# Side-chain changes in a minibinder against a Schumannella STAS domain

The target is a STAS domain-containing protein from Schumannella.

Target sequence: MPVSLLTAPVTSTAPLAVDLEVDGALDAAAVLRLRRDVVASQVDGPAIVLVDVTGVDRVTASGIAGLLELLRIARSAGGELRVVGESAGLATARAALQLTTVVAVYRGRAHALAGIA

Starting binder sequence: SDEDYKLFIKIMKSFGASDESLIKEMFALLMRMKRLLRKAKKSGRPMNDEELDELLRILRRLIKIAKKLGLSDDQFIFILEIFIQ

Co-folded model of the target and the binder:
């Protein structure tokens, strides 16, 4: 490989993990923004999408439904979606919809990549 | 379950919801969602694609009904917290 390997994109050989984040409200608008990134993340092959919700302080039912739709989008491409972090807003959503039953939630990125909750 | 339904009706009326047909459908969907979530929790694994598709269908219909009944986002989340234990 030429010397440029040190700075070249490694998308073809890199792990298929994509880091996304949500701050503030997890609502329909936030999901619309995430949807573009989730779809793009699967173009070069299946990817594990990691959605960091540490900064979330409020959730809506439309946001929860949208997040589950993003999980289905990733799975349809052979990938997966995992949630990273805990927040006050997510605690409410977890209680209301038993989120850990529906989508895997991990304490941190390393746990999420290893599949260790 | 009969006591849960009576409580649900009282809460919905206090929120100003009046369409009895939609209120009845909403409760039935909440109970279907509760059963689905409890079964998945008992299994000890995340929902598979078929279960997730069913949950999404139920949740989307619930959201539509909540809007037709004039419920705020906070009122709807409150309903979920009480009835989806």
């Amino acid at each position: 490989m030429p010397v440029s390997l040190l700075t070249a994109p490694v998308t073809s050989t890199a792990p298929l993990a994509v880091d996304l984040e949500v701050d503030g409200a997890l609502d329909a608008a936030a999901v619309l923004r995430l949807r573009r990134d989730v779809v793009a993340s699967q173009v070069d092959g299946p990817a594990i999408v990691l959605v960091d919700v540490t900064g979330v302080d409020r959730v809506t039912a439309s946001g929860i439904a949208g997040l589950l739709e993003l999980l289905r989008i990733a799975r349809s491409a052979g990938g997966e979606l995992r949630v990273v972090g805990e927040s006050a807003g997510l605690a409410t959503a977890r209680a209301a919809l038993q989120l850990t039953t529906v989508v895997a939630v991990y304490r941190g990125r390393a746990h999420a990549l290893a599949g260790i909750a | 379950s009969d006591e849960d339904y009576k409580l649900f009706i009282k809460i919905m009326k206090s929120f100003g919801a009046s369409d009895e047909s939609l209120i009845k459908e909403m409760f039935a969907l909440l109970m279907r969602m509760k059963r689905l979530l409890r079964k998945a929790k008992k299994s000890g694994r995340p929902m598979n694609d078929e279960e997730l598709d069913e949950l999404l269908r139920i949740l989307r219909r619930l959201i539509k009904i909540a809007k037709k009944l004039g419920l705020s986002d906070d009122q709807f989340i409150f309903i979920l917290e009480i009835f989806i234990q």

All structures and binding effects are computed, not measured, and may be mistaken.

Trial 1. Binder lysine 41 (helix 2), which grazes target Gln98 and Thr101, and leucine 56 (helix 3), which contacts target Ala65 and Leu68, both change to arginine. In this variant, predicted recognition of the target roughly equals that of the parent sequence, which is retained. Arg41 hydrogen-bonds to target Gln98, while Arg56 approaches the like-charged target Arg72 and binder Arg60 loses its salt bridge to target Glu69. These effects may cancel.

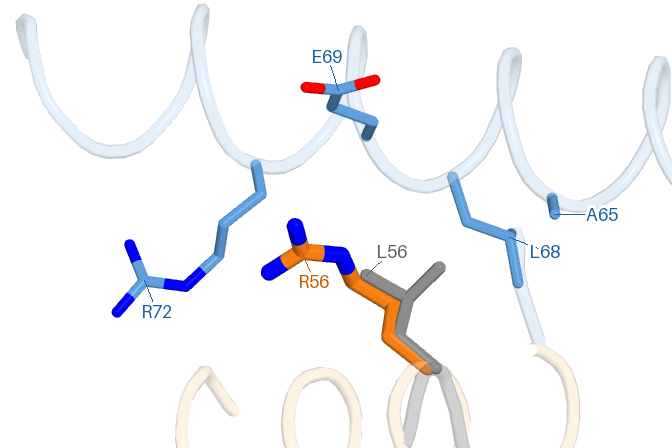
Leucine 56 to arginine, with the old side chain gray, the new one orange, and target Ala65, Leu68, Glu69 and Arg72 blue. The close-ups each come from a single predicted structure, whose polar contacts are dashed; some don't hold up in repeat predictions, and the text doesn't count them.

Trial 2. Binder aspartate 49 (helix 3), salt-bridged to target Arg72 and Arg75, changes to asparagine. The change appears favorable to predicted binding and enters the parent sequence. Asn49 lies against both arginines and hydrogen-bonds to Arg75, while binder Leu59, Leu80 and Glu81 gain contacts along target Ala95 to Leu97. The neutral amide may allow better overall seating.

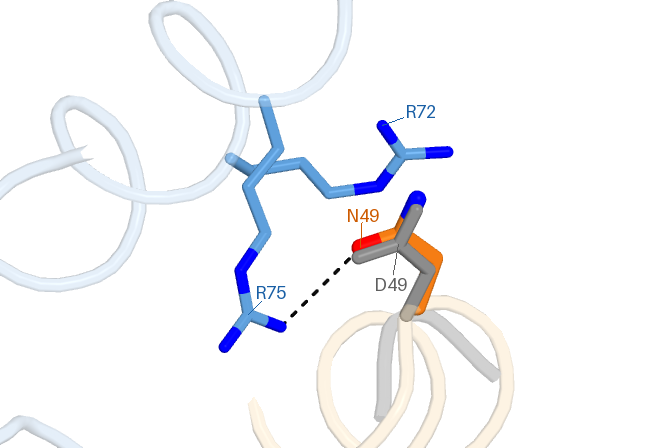
Aspartate 49 to asparagine, with target Arg72 and Arg75.

Trial 3. Binder leucine 52 (helix 3), against target Leu71 and Arg72, changes to tyrosine, and leucine 80 (helix 4), against target Ala96, to arginine. The pair is predicted to impair binding severely and is discarded. No reliable bound arrangement emerges. Added bulk or charge at these nonpolar contacts could be responsible.

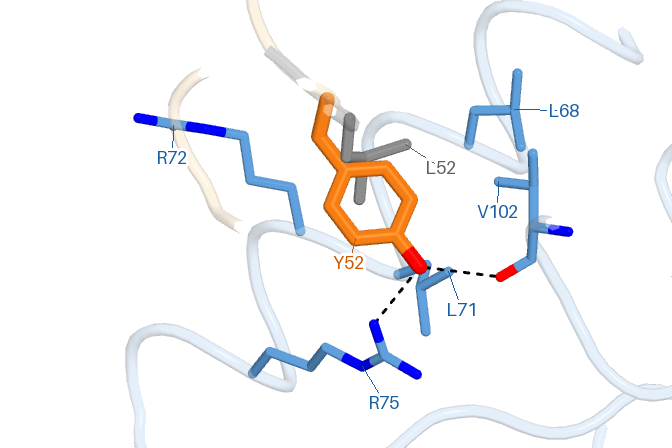
Leucine 52 to tyrosine, with target Leu68, Leu71, Arg72, Arg75 and Val102.

Trial 4. In binder helix 4, phenylalanine 76, against target Ala61, changes to methionine, and isoleucine 84, marginally touching target Ala96 to Gln98, to tyrosine. Modelled recognition is about level with the parent sequence, which stands. Met76 keeps the Ala61 contact and Tyr84 rests on Ala96, suggesting some latitude in side-chain shape.

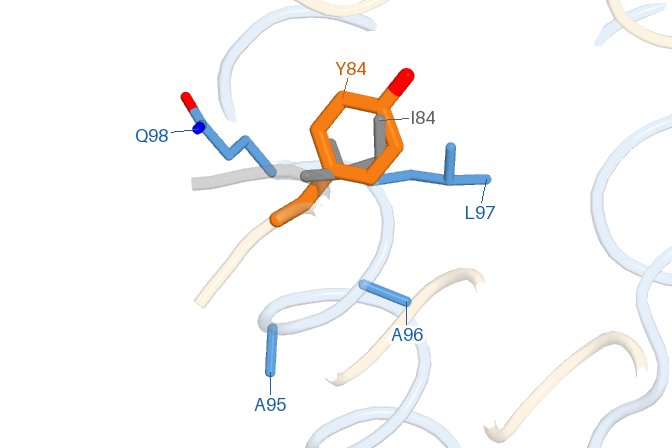
Isoleucine 84 to tyrosine, with target Ala95 to Gln98.

Trial 5. Binder leucine 56, now against target Leu68 and Glu69, changes to methionine. This seems unfavorable to computed binding and is dropped. Met56 keeps both partners, but binder Leu59, Leu80 and Glu81 lose the contacts gained in trial 2. A shift in seating may explain the result, since the local contacts do not.

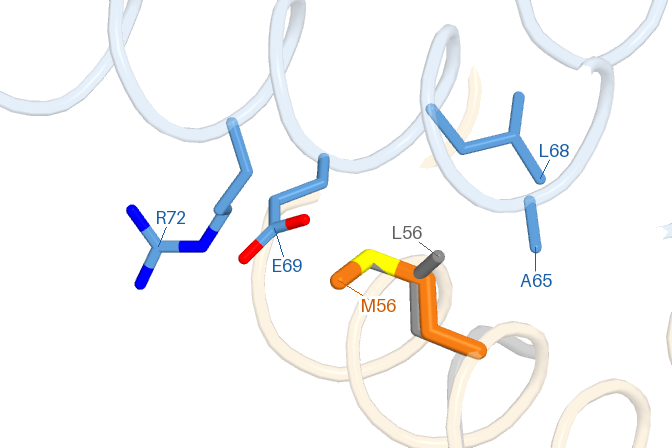
Leucine 56 to methionine, with target Ala65, Leu68, Glu69 and Arg72.

Trial 6. Binder proline 46, a loop residue that skims target Arg75, changes to leucine, and glutamate 81 (helix 4), against target Ala95 and Ala96, to methionine. Together they are expected to improve binding, and both join the parent sequence. Leu46 covers target Thr101 through Ala104, and Met81 keeps both alanine contacts. Greater nonpolar burial is a plausible cause, although neither change is tested alone.

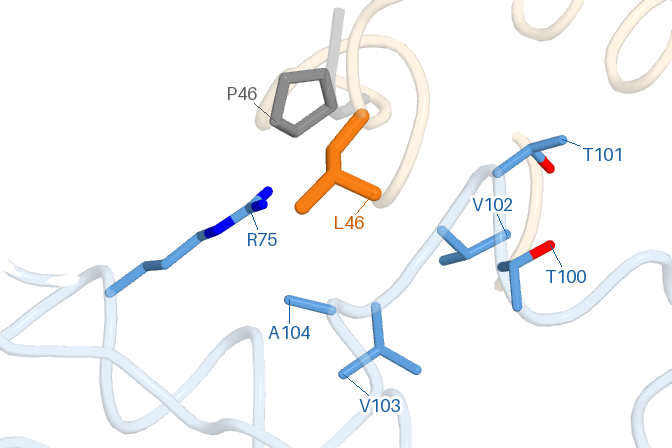
Proline 46 to leucine, with target Arg75 and Thr100 to Ala104.

Trial 7. Binder leucine 80, in contact with target Ala96, changes to histidine. Predicted recognition is poorer than in the parent sequence, so leucine stays. His80 meets target Leu97 instead, binder Leu37 loses Leu97, and binder Leu46 loses target Val103 and Ala104. A polar ring probably fits this nonpolar patch poorly.

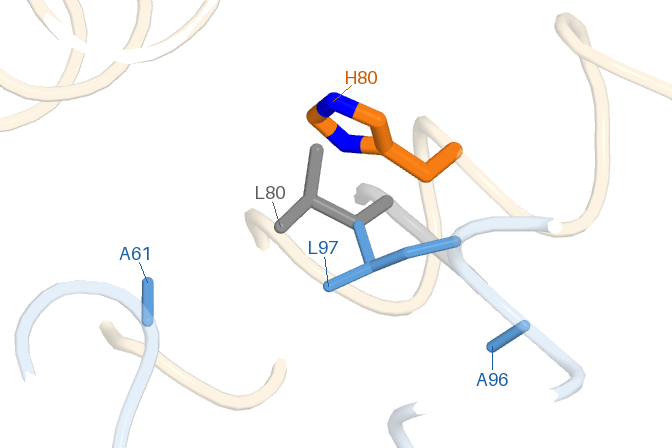
Leucine 80 to histidine, with target Ala61, Ala96 and Leu97.

Trial 8. Binder leucine 37 (helix 2), resting on target Leu97, changes to phenylalanine. The change seems inconsequential for predicted binding and is not kept. Phe37 additionally reaches target Gln98 and Val102, while binder Ile77 loses target Thr60. There appears to be room for a ring, without net benefit.

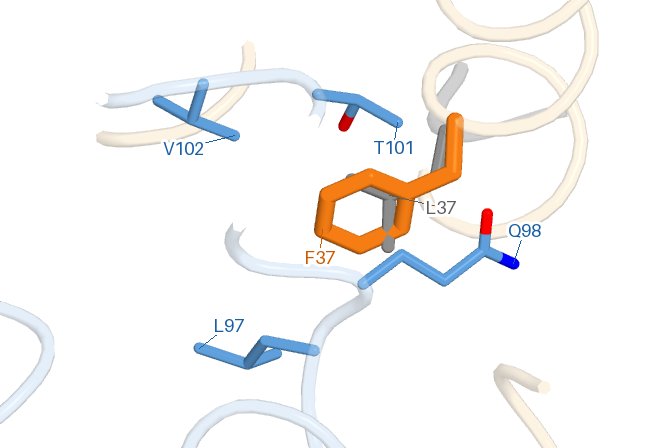
Leucine 37 to phenylalanine, with target Leu97, Gln98, Thr101 and Val102.

Trial 9. Binder asparagine 49, which contacts target Arg72 and hydrogen-bonds to Arg75, changes to tyrosine, and isoleucine 63 (helix 3), against target Ala61, to threonine. The pair is predicted to weaken binding greatly and is rejected. Tyr49 and Thr63 only brush target Ser76 and Ser62, respectively, and binder Arg60 nears the like-charged target Arg72. Helix 3 loses contacts at both ends, and either loss could account for the decline.

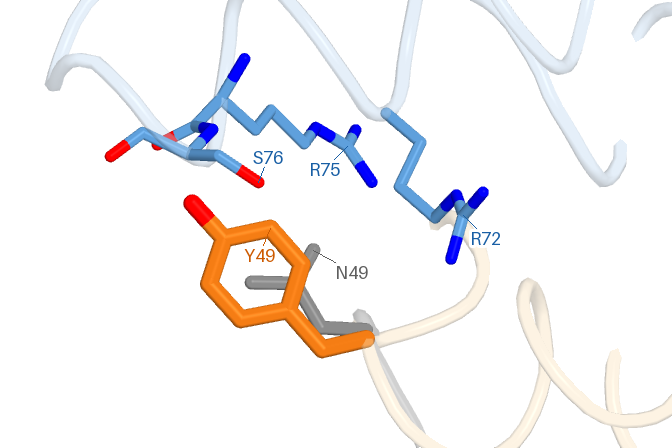
Asparagine 49 to tyrosine, with target Arg72, Arg75 and Ser76.

Trial 10. Binder leucine 80, against target Ala96, changes to methionine, and methionine 81, against target Ala95 and Ala96, to lysine. Computed recognition is comparable to that of the parent sequence, which is retained. Both keep their partners. The aliphatic stem of lysine may stand in for methionine, suggesting that position 81 need not be wholly nonpolar.

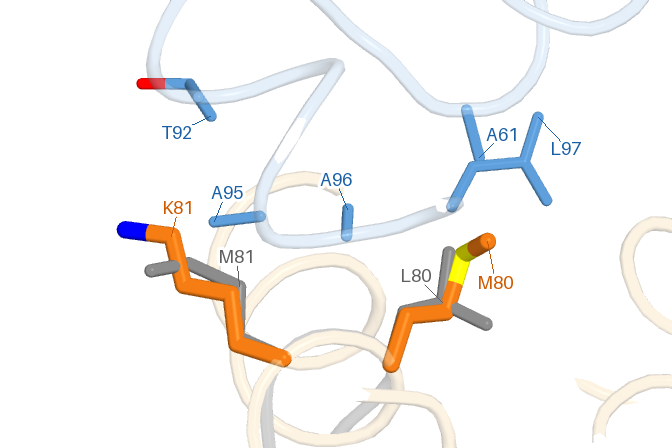
Leucine 80 to methionine and methionine 81 to lysine, with target Ala61, Thr92 and Ala95 to Leu97.

Trial 11. Binder asparagine 48, a loop residue at the fringe of target Arg75, changes to glutamate. This appears neutral for modelled binding and is not adopted. Glu48 remains peripheral and forms no salt bridge, which probably explains why its complementary charge adds nothing.

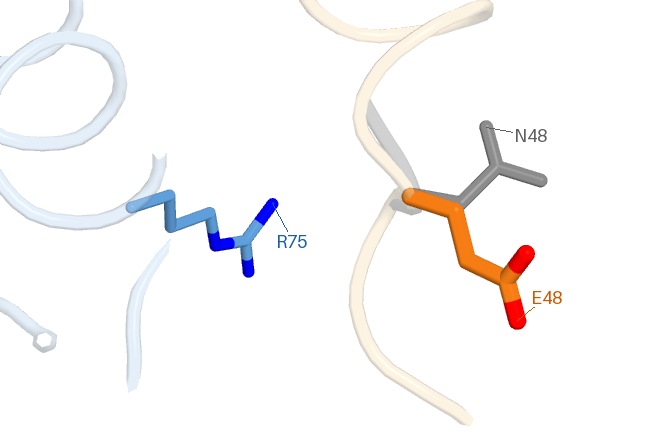
Asparagine 48 to glutamate, with target Arg75.

Trial 12. Binder leucine 59 (helix 3), against target Ala65, changes to phenylalanine. This probably makes little difference to predicted binding, and leucine stays. Phe59 adds target Ile64, but binder Ile77 again loses target Thr60. As at position 37, the ring may simply redistribute packing.

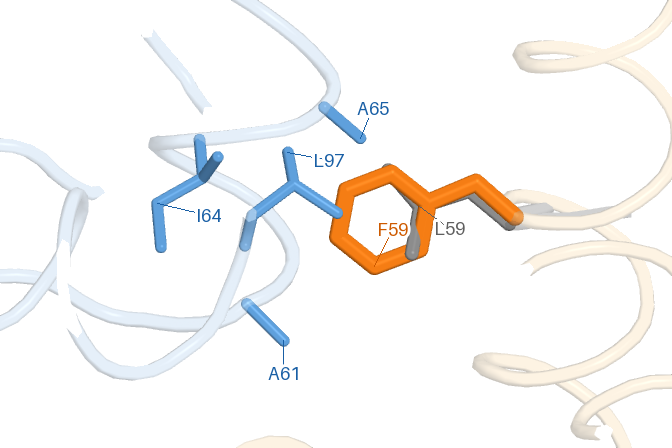
Leucine 59 to phenylalanine, with target Ala61, Ile64, Ala65 and Leu97.

Trial 13. Binder leucine 55 (helix 3), against target Val102, changes to phenylalanine, and isoleucine 77 (helix 4), against target Thr60 and Ala61, to leucine. Predicted recognition falls below that of the parent sequence, and neither is kept. Phe55 adds target Leu68, Leu77 moves to target Ala93, and binder Met33 and Leu80 lose target Leu97 and Ala96, respectively. Either change could drive this apparently less favorable packing.

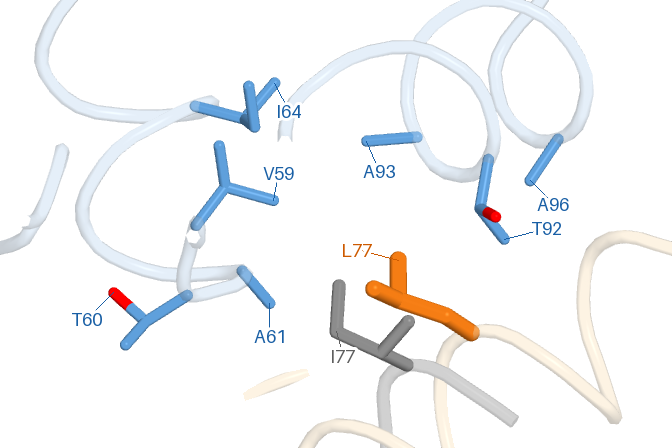
Isoleucine 77 to leucine, with target Thr60, Ala61, Ala93 and their neighbors.

Trial 14. The binder's terminal glutamine 85, in slight contact with target Gln98, changes to tryptophan. This seems detrimental to computed binding and is discarded. Trp85 lies against target Ala95, a gained contact that does not explain the decline.

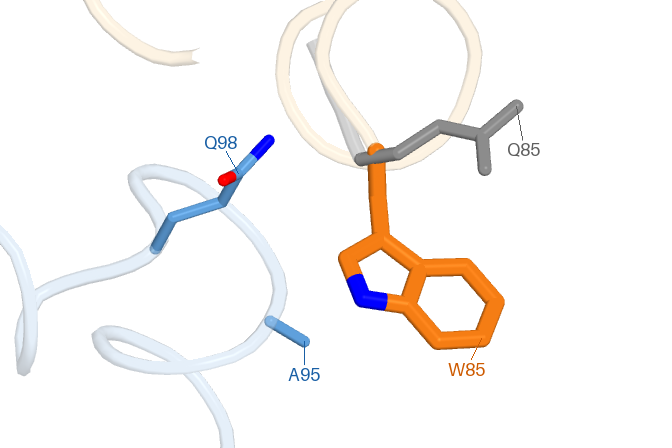
Glutamine 85 to tryptophan, with target Ala95 and Gln98.

Trial 15. Binder methionine 81, against target Ala95 and Ala96, changes to phenylalanine. The change is expected to impair binding, so methionine stays. Phe81 trades Ala95 for target Thr92, while binder Ile77 and Leu80 lose target Thr60 and Ala96, respectively. A rigid ring may displace helix 4 where flexible methionine or lysine fits.

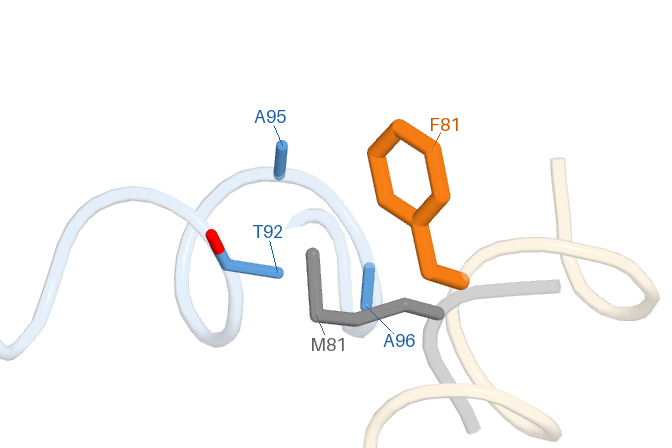
Methionine 81 to phenylalanine, with target Thr92, Ala95 and Ala96.

Trial 16. Binder arginine 60 (helix 3), salt-bridged to target Glu69, changes to tyrosine, and glutamine 85, near target Gln98, again to tryptophan. Modelled recognition is poorer than in the parent sequence, which stands. Tyr60 contacts target Ala65 and hydrogen-bonds to Glu69, while Trp85 scarcely reaches the target. Losing the salt bridge may matter, but Trp85 alone is already unfavorable.

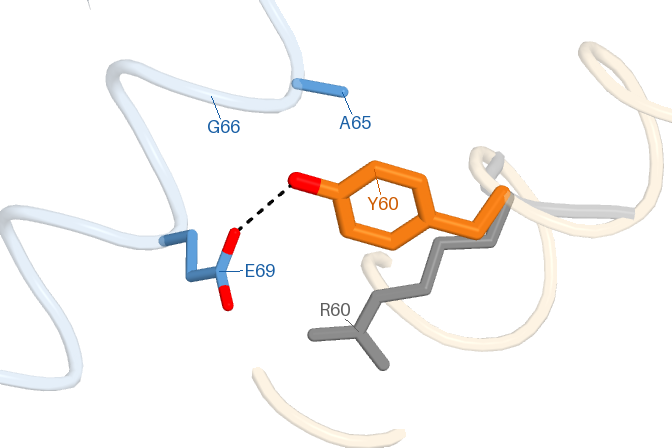
Arginine 60 to tyrosine, with target Ala65, Gly66 and Glu69.

The best design carries proline 46 to leucine, aspartate 49 to asparagine and glutamate 81 to methionine. It is predicted to bind far better than the starting design, with a confidently modelled interface.

Final binder sequence: SDEDYKLFIKIMKSFGASDESLIKEMFALLMRMKRLLRKAKKSGRLMNNEELDELLRILRRLIKIAKKLGLSDDQFIFILMIFIQ

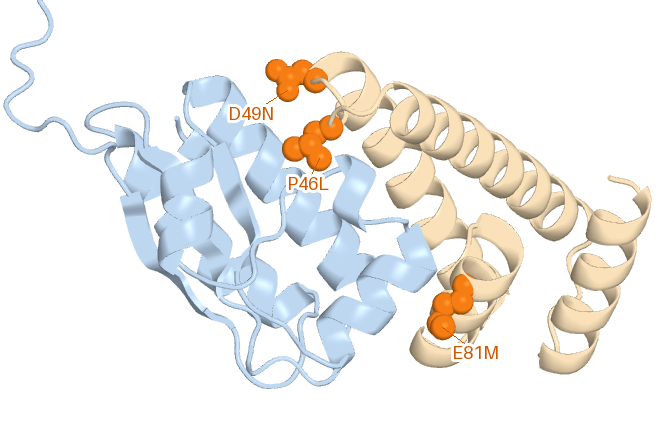
The final complex, with the target pale blue, the binder pale orange and the changed side chains as orange spheres.

The predictions favor a largely aliphatic binder face with polar edges. Binder Leu52, Leu55, Leu56, Leu59 and Ile63 follow the target helix from Ala61 to Arg72 and reach Val102. Binder Met33 and Leu37 cover target Leu97, and binder Phe76 and Ile77 cover target Ala61. Against target Ala95 and Ala96, the models prefer leucine or methionine at binder position 80 and a flexible chain at 81. In the binder loop, Leu46 spans target Thr101 to Ala104, beside backbone hydrogen bonds from Met47 to target Arg75 and Thr101.

At the polar edge, the predictions favor a neutral amide at binder position 49 facing target Arg75, and the best design retains salt bridges from binder Asp53 to target Arg72 and binder Arg60 to target Glu69. They disfavor methionine at binder position 56, histidine at 80, phenylalanine at 81 and tryptophan at 85. The largest predicted losses come from pairing binder Tyr52 with Arg80, or Tyr49 with Thr63, and no aromatic substitution tried yields a predicted gain.